Biochemist: The target is a VOC family protein from Flavobacteriia: MAHLPAWIEIPVTDLDRAENFYSSIMGIEFRRINLGNGLILSLFPTKPNEVGGALACLPSHYHPGETGPLVYLNTESVEACINLVEDAGGVVIVPLTQISEERGYMAVFRDSEGNRVGIMGSM
The starting antibody Fv, numbered sequentially along each chain, is: VH: DVQLKQSGSSLVQPSQSLSVTCTVSGFSHSVRIVHWVRQSPGKGLEWLGVIRANGKTKYNAAFISRLSITKDNSKSQVFFKMNSLQARDTAIYYCARRGPGLGPGFAMAYWGQGTSVTVSS VL: DIQVTQTPSSLSASLGGKVTITCKTSQDVYKLLAWYQHKPGKGPRLLIHYSSRLAPGIPSRFSGSGSGRDYSFSISNLEPEDIATYYCLQLFKVSTFGGGTKLEIK

Computed backbone of the complex, before any changes:
């Protein structure tokens, strides 16, 4: 089954800093690919049937910011992630919030790069 | 399957340094986060530190002044160095990696075979 | 630094019985707590992570629960291979092991 979103990119200015931030709060590991002309991606760890994405670094084209689309990343524990954000170099914008018993929890933070990013999960 | 293989010395004189190399292998190429843990007779398991794929480290505060973790991505190797060893540092030293999953709560699931270190007088 | 207090330090139980081990943390660790089995001559074996989630391949007679600062771990239907030392590990920020619990089966 195809998902409506096909690919997601989070703009970054410092891939090392951004990888450290997301690894610290989400425990994920990235794989870098160099696409030429200065564009480097740090790929999210995804399974073949999942929507893929990356941290994208090319300063002339990728500009971190709090405006525009809000992407929610999956996690098994929103509470744990949001409480690691400030130590990792981010800022909590929306604290742990229950959406519903069925949908679980969400939170929103500003990441190490200045982007507004959400997290969502059952806890 | 992820495997961690350790090397390094097993007998160290007091005040000298310990060096252990951890080589990581597996099915997929991925950026590796590697933890170090020791098991000593008096204190059981102690977490020593972690190095991330980008080379950034965090250390246990009790060891930060004498501990250095570095890596060589091209060889899939992580290097553990601890200076100024004393008798209390006699232990088995392990490198370890977390298991798969999304979120910070996935703990170390893959362990090296251990490096037995004795600090003699 | 997050302090972790694990109790008891040792215990003895009968085959087929049940034991419970507790860990208390000095601050909320948001269920970021794991449980390990350690036997002499072998590396640590992950049993439980996220407070209550069984690691792959671990039998359901092992269980964990808790939140906030209070966590517990239980083994039911004790078998001879369960003779080991058990440790909790908090994973919030800098990691800390509990002091361990030596389990003997009489």
């Amino acid at each position: 089954m195809a998902h409506l979103p096909a690919w997601i990119e989070i703009p970054v200015t410092d891939l090392d800093r951004a990888e450290n931030f997301y690894s610290s709060i989400m425990g994920i590991e990235f794989r870098r690919i160099n696409l030429g002309n200065g564009l480097i991606l740090s790929l999210f760890p995804t399974k073949p049937n999942e929507v893929g994405g990356a941290l994208a670094c090319l300063p002339s084209h990728y500009h971190p910011g709090e405006t525009g689309p809000l992407v929610y990343l999956n996690t098994e524990s929103v509470e744990a992630c949001i409480n690691l954000v400030e130590d990792a170099g981010g800022v909590v914008i929306v604290p742990l919030t229950q959406i519903s018993e069925e949908r679980g929890y969400m939170a929103v933070f500003r990441d190490s790069e200045g982007n507004r990013v959400g997290i969502m999960g059952s806890m | 399957d992820v495997q961690l293989k350790q090397s390094g010395s097993s007998l160290v004189q007091p005040s000298q340094s310990l060096s252990v190399t951890c080589t990581v292998s597996g099915f997929s190429h991925s950026v590796r986060i590697v933890h170090w843990v020791r098991q000593s007779p008096g204190k059981g398991l102690e977490w020593l530190g972690v190095i991330r794929a980008n080379g950034k480290t965090k250390y246990n505060a009790a060891f930060i002044s004498r501990l250095s973790i570095t890596k060589d991505n091209s060889k899939s190797q992580v290097f553990f160095k601890m200076n100024s060893l004393q008798a209390r540092d006699t232990a088995i030293y392990y490198c370890a990696r977390r298991g798969p999953g999304l979120g910070p709560g996935f703990a170390m699931a893959y362990w090296g075979q251990g490096t037995s270190v004795t600090v003699s007088s | 630094d997050i302090q972790v207090t694990q109790t008891p330090s040792s215990l003895s139980a009968s085959l087929g019985g049940k034991v419970t081990i507790t860990c208390k943390t000095s601050q909320d660790v948001y269920k970021l707590l794991a449980w390990y089995q350690h036997k002499p001559g072998k590396g640590p074996r992950l049993l439980i992570h996220y407070s209550s989630r069984l690691a792959p391949g671990i039998p359901s007679r092992f269980s964990g629960s808790g939140s906030g600062r209070d966590y517990s771990f239980s083994i039911s239907n004790l078998e001879p291979e369960d003779i080991a030392t058990y440790y909790c590990l908090q994973l919030f920020k800098v990691s800390t092991f509990g002091g361990g619990t030596k389990l003997e089966i009489k």

Structural biologist: All structures and outcomes here are computed predictions, not laboratory measurements.

Biochemist: The first candidate is heavy-chain G101E, in CDR-H3, where glycine grazes target Gly27. What happens?

Structural biologist: It is predicted to bind more weakly. No reliable pose emerges, so the contacts offer no explanation.

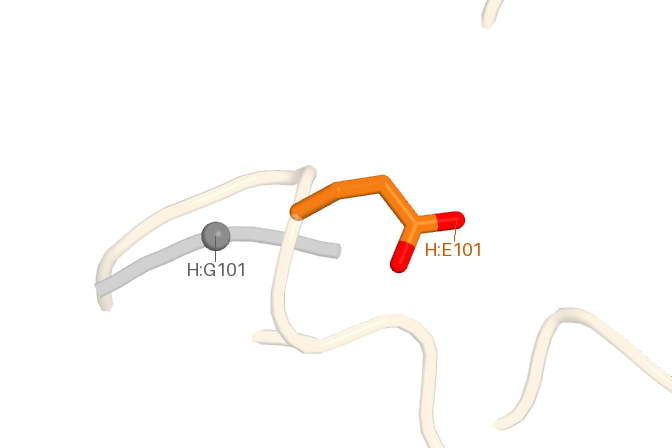
Heavy-chain G101E on the parent's pose, old residue gray and new orange, with no target residue (otherwise blue) near enough to draw. These views use one predicted model apiece and draw its polar contacts as dashes; the text counts only contacts that most of the models share.

Biochemist: Next come heavy-chain S30Q and R32H, both skimming target Glu29, with light-chain Y50Q, whose tyrosine rests on target Glu76 and Ser77.

Structural biologist: The set is predicted to be harmful. Its placement is uncertain, and no single change can be blamed.

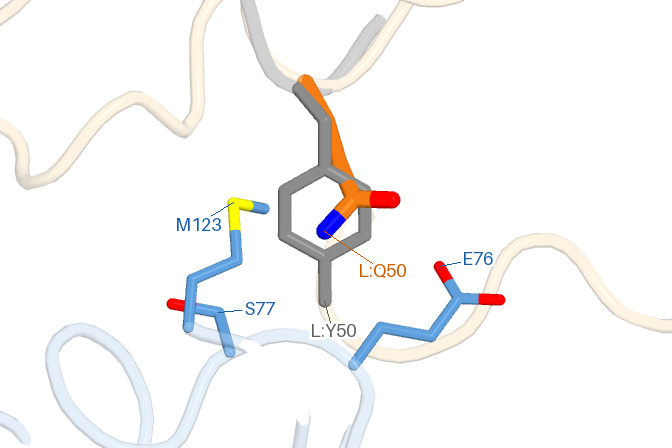
Light-chain Y50Q beside target Glu76, Ser77 and Met123.

Biochemist: What about heavy-chain R98H with light-chain Y30F and F92Y? Arg98 hydrogen-bonds to the target's Gly27 backbone, Tyr30 to its Asn83, and Phe92 lies against its Asn83 and Leu84.

Structural biologist: Weaker binding is predicted, without a dependable pose. Losing those hydrogen bonds may contribute.

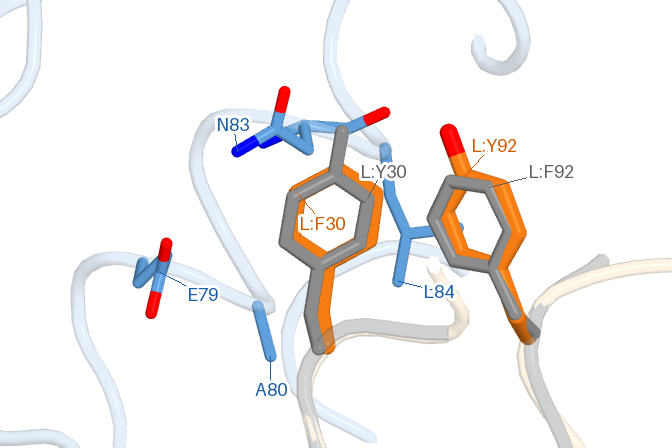
Light-chain Y30F and F92Y on the parent's pose, by target Glu79, Ala80, Asn83 and Leu84.

Biochemist: Now heavy-chain R52W, N54G and G103M. In CDR-H2, Arg52 brushes target Asn20, Ser23 and Ser24, and Asn54 bonds to the target's Asp16 backbone. Gly103 shares a backbone bond with target Met26.

Structural biologist: This is predicted to bind far more tightly and becomes the parent sequence. Trp52 settles on the target helix at Ser23 and Ser24, while the backbone of heavy-chain residues 54 to 56 hydrogen-bonds to target Asn20. Met103 has no steady partner. A broad ring over small serines, plus a flexible turn, plausibly improves the fit, though the credit is shared.

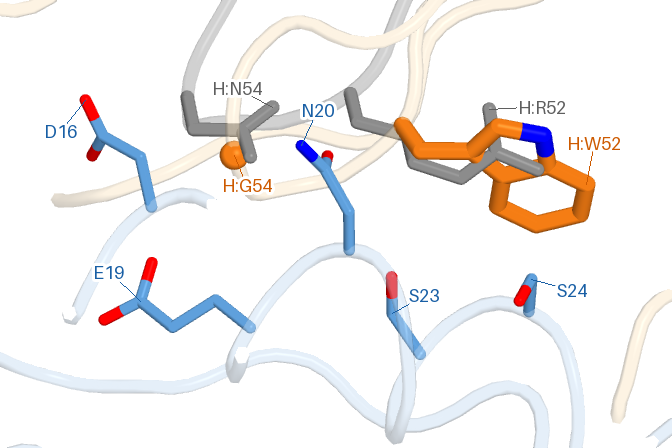
Heavy-chain R52W and N54G with target Asp16, Glu19, Asn20, Ser23 and Ser24.

Biochemist: And heavy-chain G101E on this parent, where the glycine has no stable contact?

Structural biologist: Here it is predicted to be helpful, and it is kept. Glu101 only grazes target Pro45, but heavy-chain Val31 gains packing on target Glu19, Phe30 and Arg32. The benefit may be indirect, and it evidently depends on the surrounding sequence.

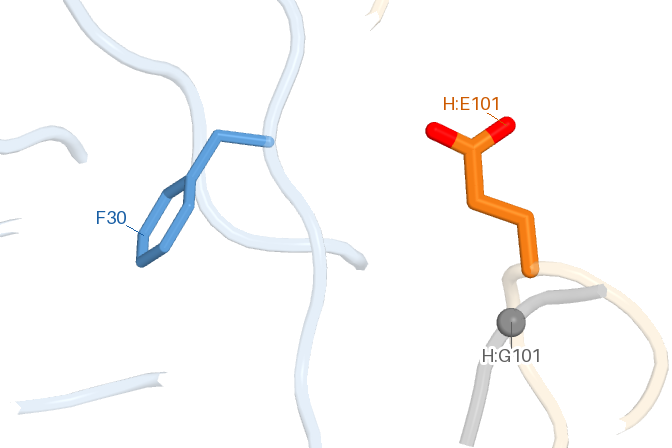
Heavy-chain G101E near target Phe30.

Biochemist: Take heavy-chain G55E and F106M. The Gly55 backbone bonds to target Asn20, and Phe106 covers target Ser24 through Gly27, plus Leu84.

Structural biologist: The pair is predicted to bind more weakly. Glu55 loses the bond, Met106 retains only Gly27, and heavy-chain Val31 loses contacts too. Glycine may suit the turn better, and methionine seems a poor substitute for a flat ring on that largely nonpolar patch.

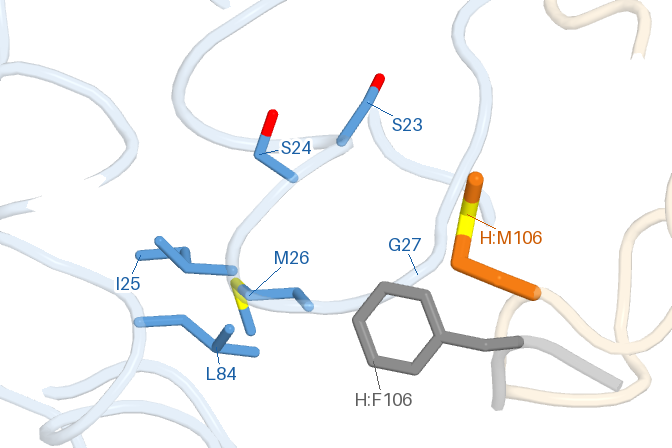
Heavy-chain F106M with target Ser23 through Gly27 and Leu84.

Biochemist: Then heavy-chain W52R and L102G with light-chain F92Y? Trp52 sits on target Asn20, Ser23 and Ser24, Leu102 on target Pro45 through Lys47, and Phe92 on target Asn83 and Leu84.

Structural biologist: Much weaker binding is predicted, with no trustworthy pose. Giving up two hydrophobic side chains probably costs packing.

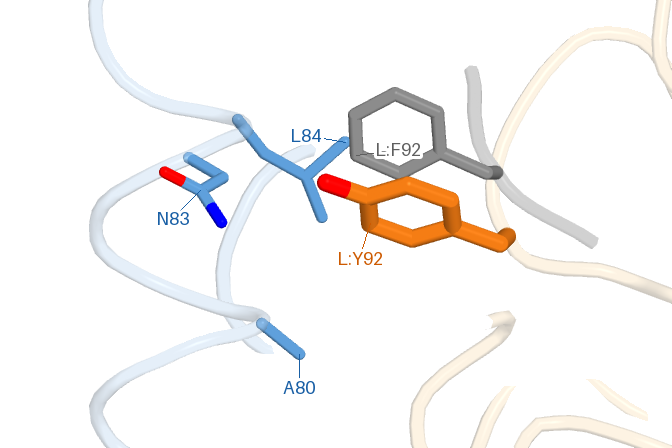
Light-chain F92Y by target Ala80, Asn83 and Leu84.

Biochemist: Suppose heavy-chain W52R, at that same helix, comes with S30T, whose serine lightly touches target Phe30 and Arg31.

Structural biologist: That is predicted to be very harmful, again leaving the pose unresolved. Both sharp drops share W52R, which implicates the lost tryptophan without isolating it.

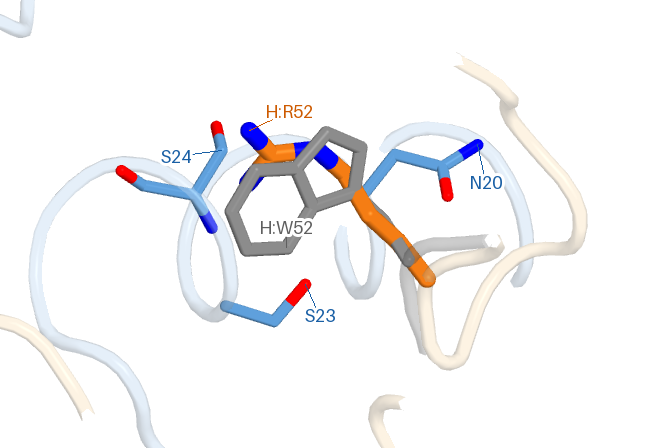
Heavy-chain W52R on the parent's pose, against target Asn20, Ser23 and Ser24.

Biochemist: How about heavy-chain R97K and L102F? Arg97 forms a salt bridge with target Glu29, and Leu102 lies along target Pro45 through Lys47.

Structural biologist: Tighter binding is predicted, and both enter the parent sequence. Lys97 keeps the bridge, heavy-chain Arg98 adds another to Glu29, and Phe102 packs on Pro45 and Thr46. Either the extra charge pairing or an aromatic ring against proline could explain it.

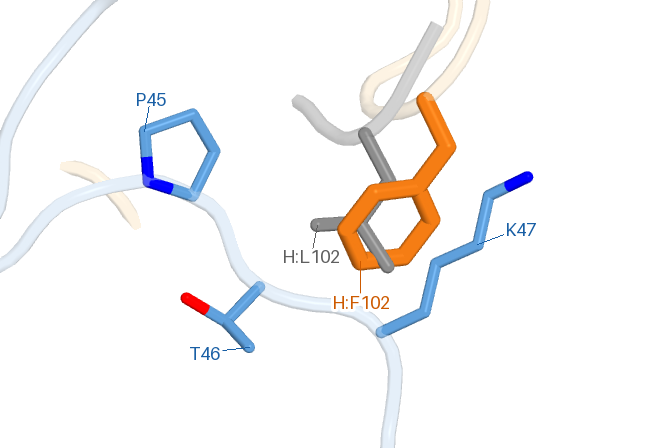
Heavy-chain L102F with target Pro45, Thr46 and Lys47.

Biochemist: Consider heavy-chain G54Q, where the glycine backbone bonds to target Asn20.

Structural biologist: It is predicted to be harmful. Gln54 reaches target Asp16 and Asn20 and hydrogen-bonds to Glu19, but the backbone bond disappears, and heavy-chain His29 and Ser30 lose contacts. A side chain here may push the neighboring CDR-H1 out of position.

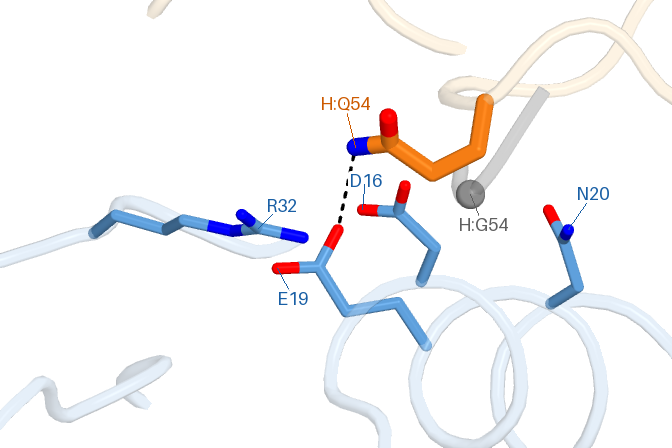
Heavy-chain G54Q among target Asp16, Glu19, Asn20 and Arg32.

Biochemist: And heavy-chain K56T with G105N? Lys56 packs against target Asn20 and bonds to it through the backbone, while Gly105 skims target Met26 and Gly27.

Structural biologist: Together they are predicted to bind far more weakly. Thr56 still bonds to Asn20 and Asn105 gains a backbone bond to Gly27, but heavy-chain His29 comes away from target Glu29, Phe30 and Pro45. The new bond apparently cannot repay the lost packing.

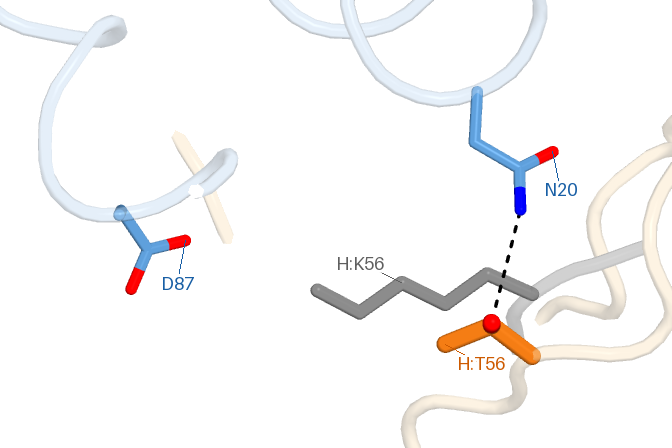
Heavy-chain K56T with target Asn20 and Asp87.

Biochemist: Next are heavy-chain F27Q and P104R with light-chain Y50S. Phe27 has no steady contact, Pro104 grazes target Glu76, and Tyr50 packs on and bonds to target Ser77.

Structural biologist: Predicted binding is about the same, so the parent sequence stays. Gln27 bonds to target Glu29, perhaps offsetting the costs: Ser50 loses contact, Arg104 approaches the like-charged target Lys47, and heavy-chain Arg98 loses its salt bridge.

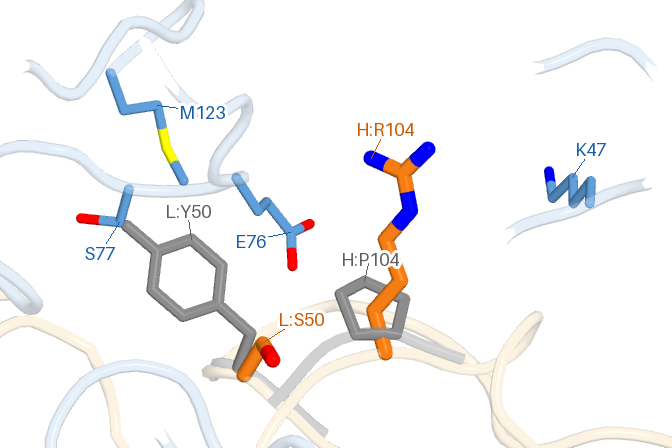
Heavy-chain P104R and light-chain Y50S with target Lys47, Glu76, Ser77 and Met123.

Biochemist: What of light-chain K93I, in CDR-L3, where lysine rests against target Asp87?

Structural biologist: It is predicted to be harmless but no better, and is not kept. Ile93 touches both Asp87 and target Leu84. The lysine has no salt bridge in this parent, so its charge seems dispensable.

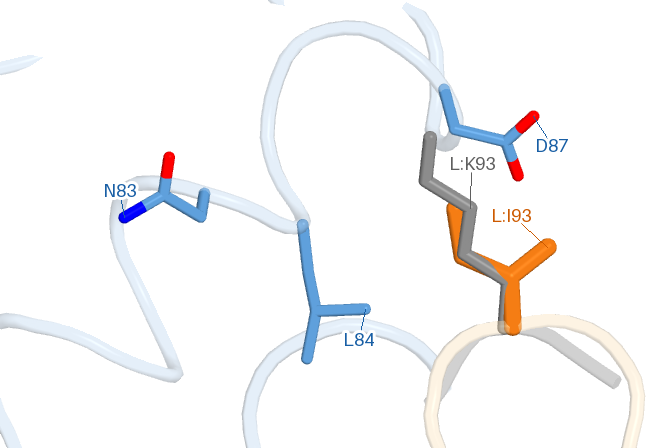
Light-chain K93I beside target Asn83, Leu84 and Asp87.

Biochemist: Now heavy-chain H29L, W52F and R98H. His29 contacts target Glu29, Phe30 and Pro45, Trp52 covers the target helix around Ser23, and Arg98 engages target Gly27 and Glu29.

Structural biologist: This candidate is predicted to bind much more weakly, with no credible pose. Three well-connected side chains change at once, so the smaller ring alone cannot be judged.

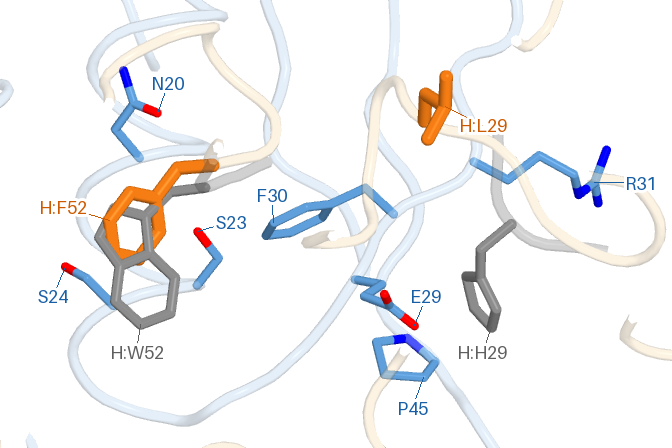
Heavy-chain W52F and H29L on the parent's pose, with target Asn20, Ser23, Ser24, Glu29, Phe30, Arg31 and Pro45.

Biochemist: Which design is best overall?

Structural biologist: The one carrying heavy-chain R52W, N54G, G101E, G103M, R97K and L102F, predicted to bind far more tightly than the start: VH: DVQLKQSGSSLVQPSQSLSVTCTVSGFSHSVRIVHWVRQSPGKGLEWLGVIWAGGKTKYNAAFISRLSITKDNSKSQVFFKMNSLQARDTAIYYCAKRGPEFMPGFAMAYWGQGTSVTVSS VL: DIQVTQTPSSLSASLGGKVTITCKTSQDVYKLLAWYQHKPGKGPRLLIHYSSRLAPGIPSRFSGSGSGRDYSFSISNLEPEDIATYYCLQLFKVSTFGGGTKLEIK

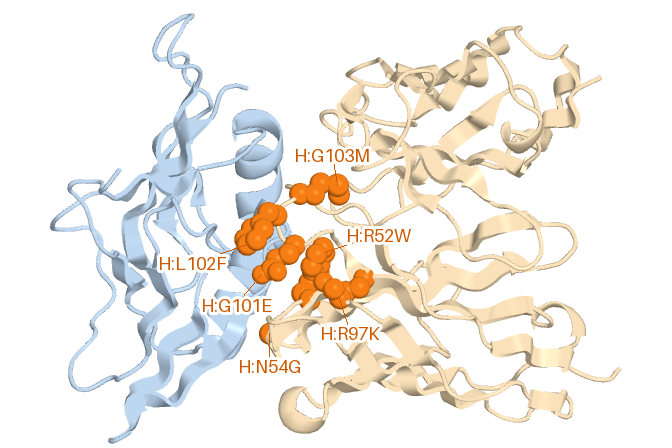
The final complex, target pale blue and binder pale orange, with changed side chains as orange spheres.

Biochemist: So what does this target want?

Structural biologist: On the heavy chain, the predictions favor tryptophan at 52 over the target's serine-bearing helix, and glycines at 54 and 55 so the backbone can meet target Asn20. They favor positive side chains at 97 and 98 for target Glu29, with phenylalanines at 102 by target Pro45 and at 106 by target Ile25, Met26 and Leu84. Heavy-chain His29, Ser30 and Val31 hold the target strand around Phe30.

On the light chain, aromatic Tyr30 and Phe92 cover the target helix around Asn83, though neither is tested alone, while position 93 accepts lysine or isoleucine. The predictions argue against crowding the CDR-H2 turn, giving up the heavy-chain aromatic contacts, or gaining a hydrogen bond at the expense of CDR-H1 packing.